The target is the bacterial molybdenum-pterin-binding protein MopA.

Target sequence: MQSTPKTNNVILVRPRIYLGKGLAIGPGKIDLLRAIAELKSIAAAARKLSIPYKRAWALIDSLNQGFGKPVVETTSGGKGGGGTSLTLLGQQLVEKYDALEIRLNAQATEELAAVRALAD

Starting minibinder: SKIEELDRLGHLTMDALYKYVDNRTKKNRKEARERLDEFGKHVREKIAGEKNGARALELLKATYRFFNEEEINEAIDSVMFILKLYK

Predicted starting complex, target first:
Amino acid sequence: MQSTPKTNNVILVRPRIYLGKGLAIGPGKIDLLRAIAELKSIAAAARKLSIPYKRAWALIDSLNQGFGKPVVETTSGGKGGGGTSLTLLGQQLVEKYDALEIRLNAQATEELAAVRALAD
Amino acid sequence: SKIEELDRLGHLTMDALYKYVDNRTKKNRKEARERLDEFGKHVREKIAGEKNGARALELLKATYRFFNEEEINEAIDSVMFILKLYK
């Protein structure tokens, strides 16, 4: 997990992963999954991200269809209230995407400096 | 059909719940509860005997619990999960 102050890690590269057969995983889908994990609600996550509820479900359905299994689930354990959470697949996807994003940003300094130099 | 009616009543219920979560008035709460009751009646009477009917009833119980506890976003999600059982 990231342990550095957030102001020291400007995220300049947010990857889009193409896994074939129309499955693409970009920051929008990951941000949604992360918000669902935080808020325990798809409706609350959609509101936080300022997207329509239908759009949030379209993103979820795209992931479910692409992986052939669900990325979210509803908890039905009587104690503790329940709600919506990520499946193991959904959790792993967020974790692996975040690790990739961090790694790319840490190792992209030379390339980004080169791109920024073009604006000079 | 009973699945088409489930979908129709479910979306009406989610719409009313959305209106209530956006504006927490007694009027909006009453309308949301009325839609939820229509939806719940359909689930108990027409869906409970279908494949996944027991799961639908479990989710309906959770929906009412969320509504009664004023966890309206979670209630919205629960309604959609019921609909997804039949898509």
């Amino acid at each position: 997990m990231q342990s550095t102050p957030k102001t020291n890690n400007v995220i300049l590269v947010r990857p889009r992963i193409y896994l074939g057969k129309g499955l693409a995983i970009g920051p929008g889908k990951i941000d949604l999954l992360r918000a669902i994990a935080e808020l325990k609600s798809i409706a609350a996550a959609a509101r936080k991200l300022s997207i329509p509820y239908k759009r949030a479900w379209a993103l979820i359905d795209s992931l479910n269809q692409g992986f052939g299994k669900p990325v979210v689930e509803t908890t039905s354990g009587g104690k503790g209230g329940g709600g919506t959470s990520l499946t193991l697949l959904g959790q792993q996807l967020v974790e692996k995407y975040d690790a990739l994003e961090i790694r790319l940003n840490a190792q992209a300094t030379e390339e980004l400096a080169a791109v920024r130099a073009l604006a000079d | 059909s009973k699945i088409e009616e489930l979908d129709r009543l479910g979306h009406l219920t989610m719409d009313a719940l959305y209106k209530y979560v956006d504006n927490r008035t007694k009027k909006n709460r009453k309308e949301a509860r009325e839609r939820l009751d229509e939806f719940g009646k359909h689930v108990r009477e027409k869906i409970a005997g279908e494949k996944n009917g027991a799961r639908a009833l479990e989710l309906l119980k959770a929906t009412y619990r969320f509504f009664n506890e004023e966890e309206i976003n979670e209630a919205i999600d629960s309604v959609m999960f019921i609909l997804k059982l039949y898509k």

All structures and binding changes here are predictions from a computational model, not measurements.

## D22A in helix 1

The binder's D22 forms a salt bridge with target R47. Does binding survive D22A intact?

No, it is predicted to weaken. Alanine makes no steady target contact, and the lost charge pair is the likely cost.

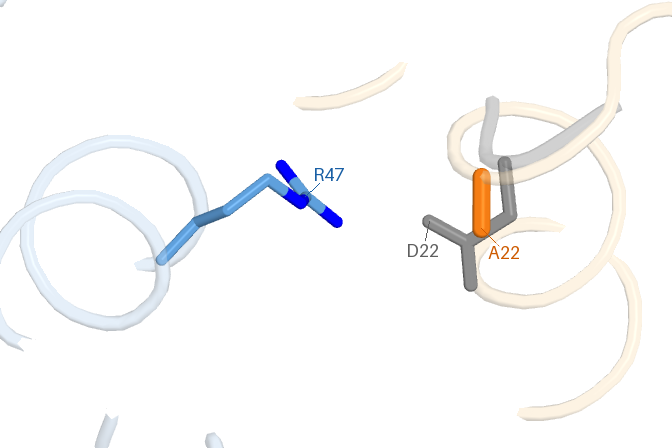
D22A beside target R47, with the old side chain gray, the new one orange and the target residue blue. Only one of the repeated predictions is pictured each time, with dashes for its possible hydrogen bonds; only those that persist from model to model count as bonds in the text.

## L59F in helix 3

The binder's L59 only grazes target T74. Does L59F leave binding unchanged?

No, predicted binding drops sharply. Phenylalanine rests against target T74 and S76, but binder F81 loses contact with target T84. The larger ring may disturb the neighbouring packing.

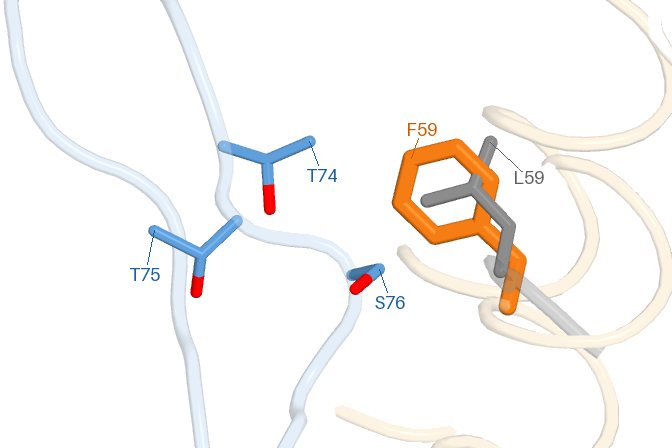
L59F beside target T74, T75 and S76.

## E74A in helix 4

The binder's E74 lies against target S41. Could E74A give a tighter hold?

No, the modelled hold stays similar, and the swap is not kept. Alanine just brushes S41, while binder Y18 gains contact with target R47. The glutamate seems to contribute little.

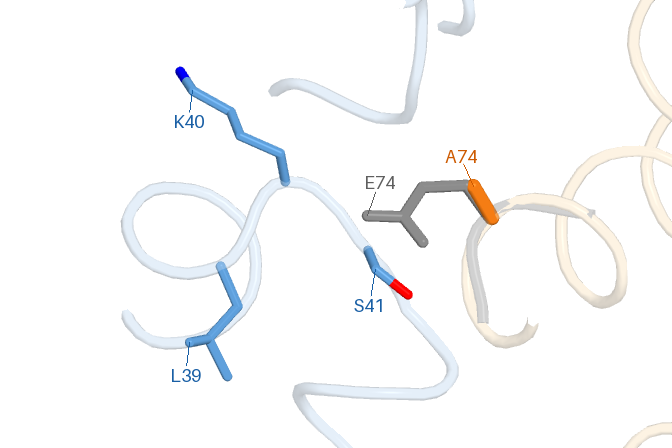
E74A beside target L39, K40 and S41.

## E58Y in helix 3

The binder's E58 touches and hydrogen-bonds to S76 in a target loop. Does E58Y enhance affinity, reduce it, or neither?

It reduces predicted affinity. Tyrosine still touches S76 but bonds to its backbone, and binder E74 loses contact with target S41. The bulky ring may fit this loop less well.

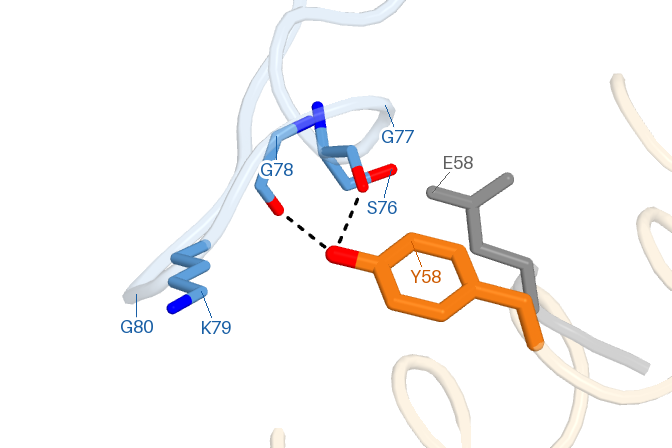
E58Y beside target S76 through G80.

## F81S in helix 4

The binder's F81 nestles among target I42, W57, E73, T74 and T84. Does binding survive F81S intact?

No, it is predicted to weaken greatly. Serine makes only a hydrogen bond to target T74, probably poor compensation for the ring's broad packing.

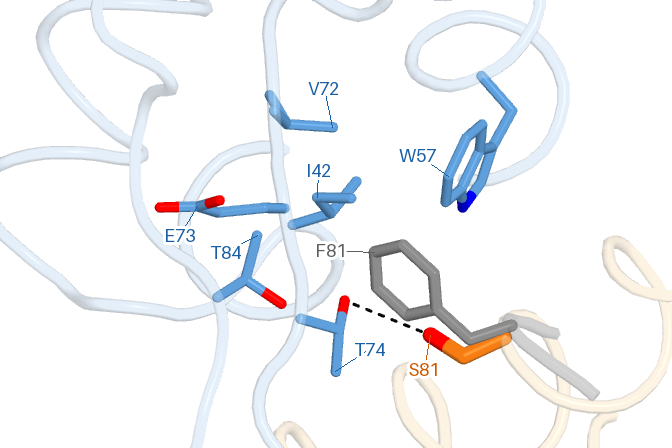
F81S among target I42, W57, V72, E73, T74 and T84.

## D77S in helix 4

The binder's D77 touches target S41 and I42, and hydrogen-bonds to S41, Y53 and the backbone of I42 and A43. Does D77S leave binding unchanged?

No, computed binding falls steeply. The variant cannot be placed confidently on the target. Serine is probably too short to sustain the network, and it lacks the charge.

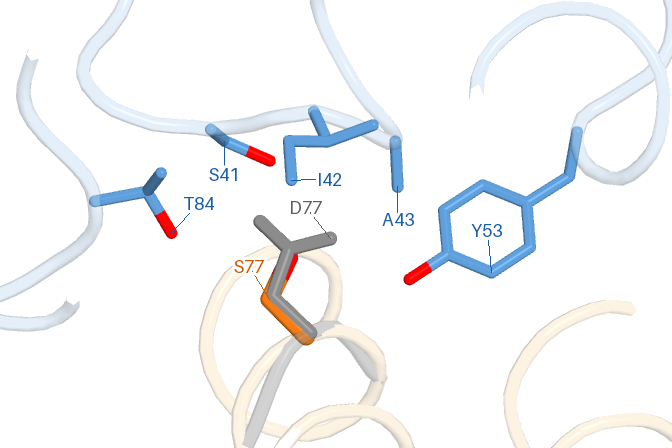
D77S laid onto the working design's pose, near target S41, I42, A43 and Y53.

## K87Q at the C-terminus

The binder's K87, in the terminal loop, has no steady target contact. Could K87Q give a tighter hold?

Yes, the predicted hold is tighter, and this variant becomes the working design. Glutamine has no steady partner either, so the contacts do not explain the gain.

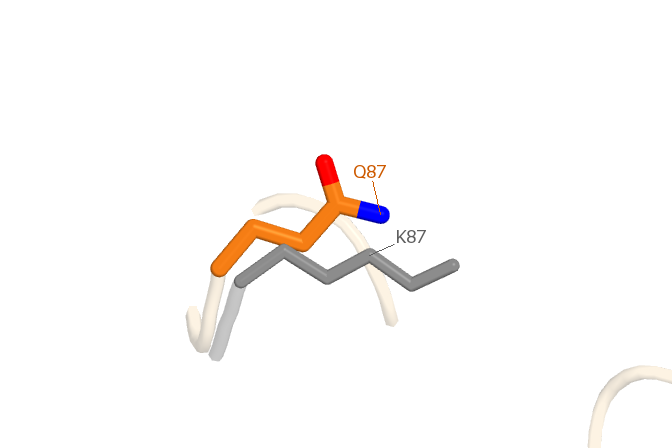
K87Q, with no target residue close enough to draw.

## M80L in helix 4

The binder's M80 rests against target Y53 and W57. Is M80L affinity-enhancing, reducing or neutral?

It is predicted to be strongly affinity-reducing. Leucine touches both rings, and binder Y18 and D77 gain contacts with target R47 and T84, respectively. However, binder R55, A62 and F81 lose their respective contacts with target T74, S76 and W57. Branched leucine may shift an interface that flexible methionine accommodates.

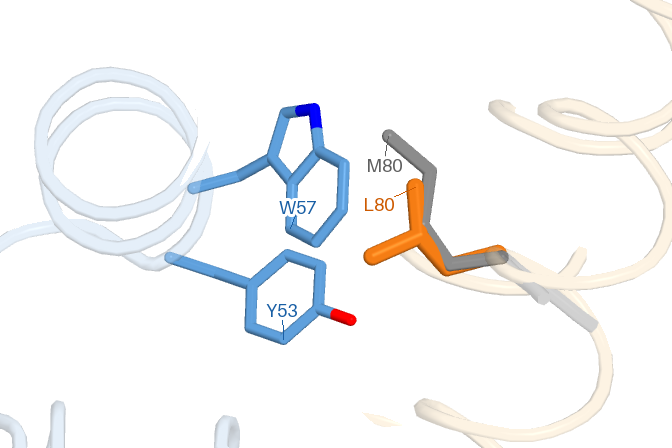
M80L against target Y53 and W57.

## M14I in helix 1

The binder's M14 only brushes target Y53. Does binding survive M14I intact?

Yes, and it is predicted to improve, so the swap joins K87Q in the working design. Isoleucine settles against Y53, and its stiffer side chain may cover the ring more consistently.

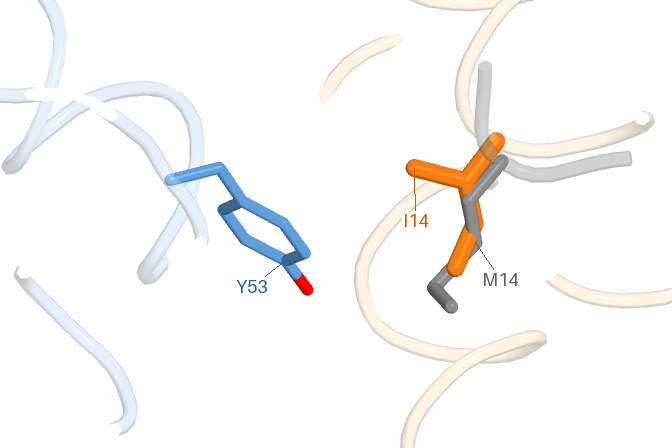
M14I beside target Y53.

## D22L in helix 1

The binder's D22 still pairs with target R47. Does D22L leave binding unchanged?

No, modelled binding goes down markedly. Leucine hardly reaches R47. Together with the alanine variant, this suggests that the charge matters and nonpolar bulk cannot replace it.

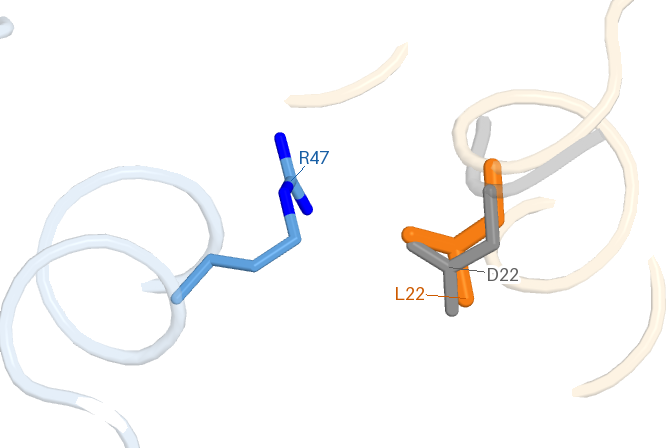
D22L beside target R47.

## F81S alongside M14I and K87Q

The binder's F81 now touches target V72 as well as its earlier partners. Could F81S tighten the hold in this setting?

No, the predicted hold is looser, though the drop is less severe than before. Serine just grazes target T74. Binder Y18 and V21 gain contact with target R47, perhaps cushioning the loss of the ring.

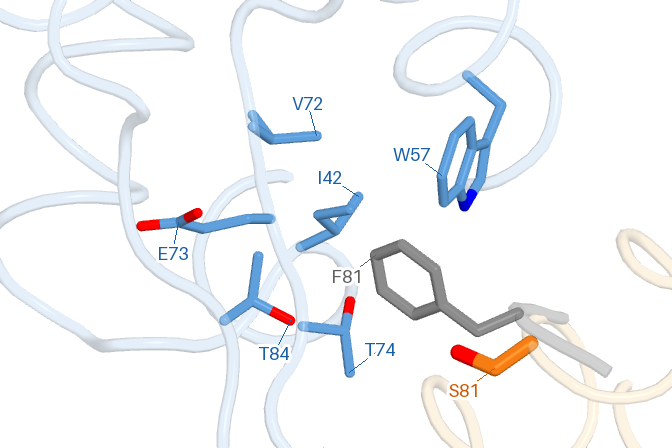
F81S among target I42, W57, V72, E73, T74 and T84.

## D77Q in helix 4

The binder's D77 retains its hydrogen bonds to target S41, I42, A43 and Y53. Does D77Q enhance affinity, reduce it, or neither?

It greatly reduces computed affinity, and no reliable bound arrangement emerges. Glutamine can form hydrogen bonds, but being longer and neutral, it probably cannot reproduce those of aspartate.

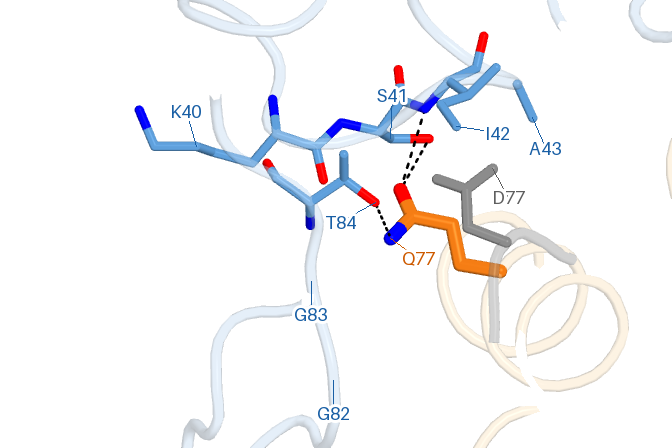
D77Q near target K40 through A43 and G82 through T84.

## E74K in helix 4

The binder's E74 now only skims target S41. Does binding survive E74K intact?

Yes, and predicted binding improves, so the working design takes this swap too. Lysine lies against target K40 and G83 and hydrogen-bonds to the backbone of G82. Since alanine changed little earlier, these new contacts probably matter more than removing the negative charge.

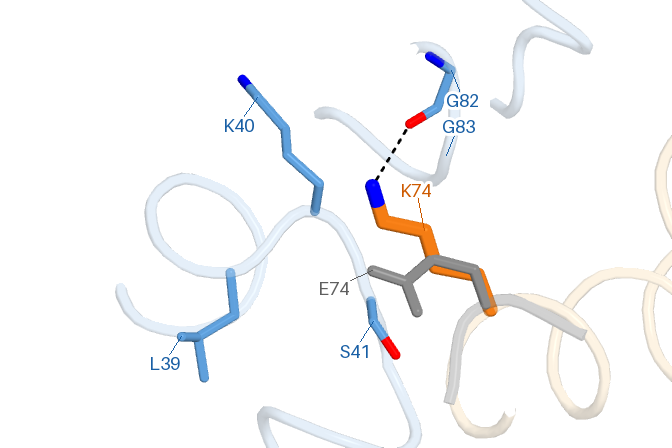
E74K near target L39, K40, S41, G82 and G83.

## D77L in helix 4

The binder's D77 still bonds to target S41, Y53 and the I42 and A43 backbone. Does D77L leave binding unchanged?

No, predicted binding declines sharply, and the variant's placement is uncertain. Leucine resembles aspartate in shape, but its side chain cannot hydrogen-bond. With serine and glutamine also faring badly, the site appears to need a short carboxylate.

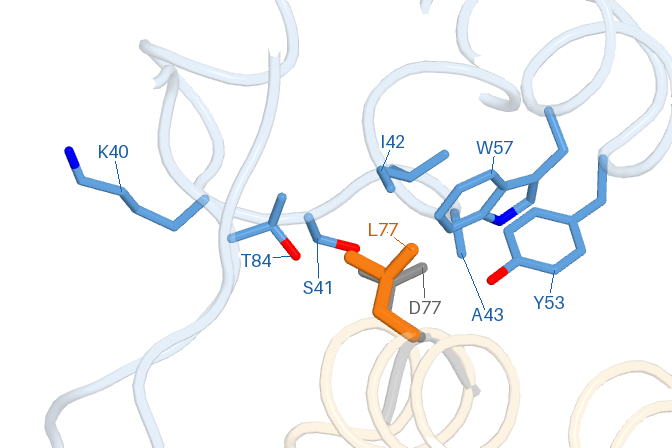
D77L laid onto the working design's pose, near target S41, I42, A43 and Y53.

## R65L in helix 3

The binder's R65 hydrogen-bonds to the backbone of target S76 and G81. Could R65L give a tighter hold?

No, the expected hold stays similar, and arginine is retained. Leucine has no lasting target contact, suggesting that these bonds to a glycine-rich loop add little.

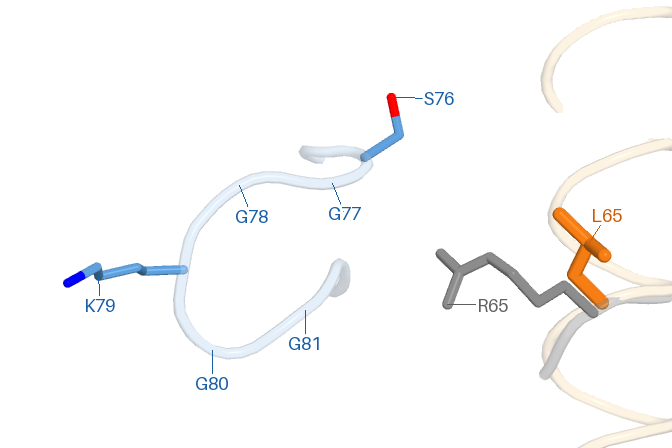
R65L beside target S76 through G81.

## K84E in helix 4

The binder's K84 leans on target W57 and forms a salt bridge with D61. Is K84E affinity-enhancing, reducing or neutral?

It is predicted to be affinity-reducing, so lysine stays. Glutamate still touches W57 but puts a negative charge near D61, probably turning attraction into repulsion.

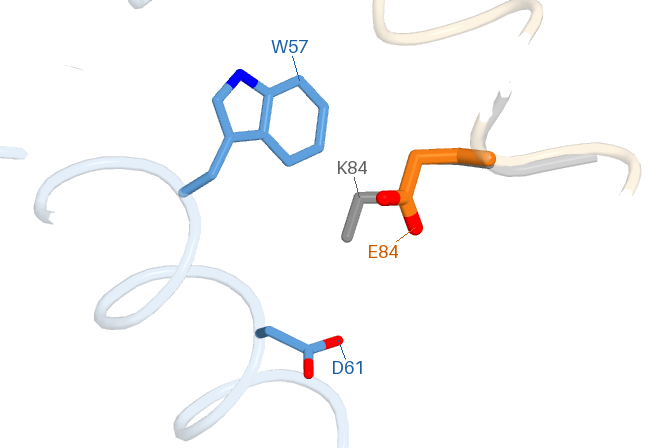
K84E beside target W57 and D61.

## What does MopA want from a binder?

The best design carries M14I, E74K and K87Q, and is predicted to bind far better than the start.

Final sequence: SKIEELDRLGHLTIDALYKYVDNRTKKNRKEARERLDEFGKHVREKIAGEKNGARALELLKATYRFFNEEEINKAIDSVMFILKLYQ

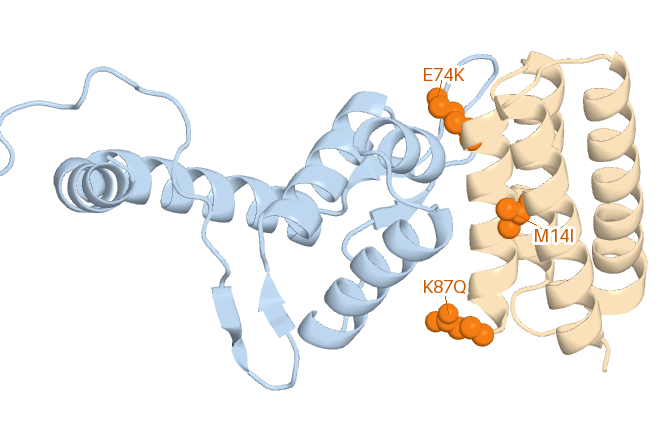
The final complex, with the target pale blue, the binder pale orange and the changed side chains as orange spheres.

The predictions favor an interface centred on binder helix 4. It needs aspartate at 77 to hydrogen-bond with target S41, Y53 and the I42 and A43 backbone, flexible methionine at 80 against target Y53 and W57, and a large ring at 81 among target I42, W57, T74 and T84.

Around that core, they favor opposite charges, with binder D22 facing target R47 and binder K84 facing target D61. Modelled binding also benefits from isoleucine at 14 against target Y53, lysine at 74 reaching the target's G82 backbone and, for no evident reason, glutamine at 87. Binder position 65 tolerates leucine.

The swaps to avoid in the binder are those that replace D77, shrink F81 to serine, put leucine at 80, break either salt bridge, or bring aromatic bulk to 58 or 59.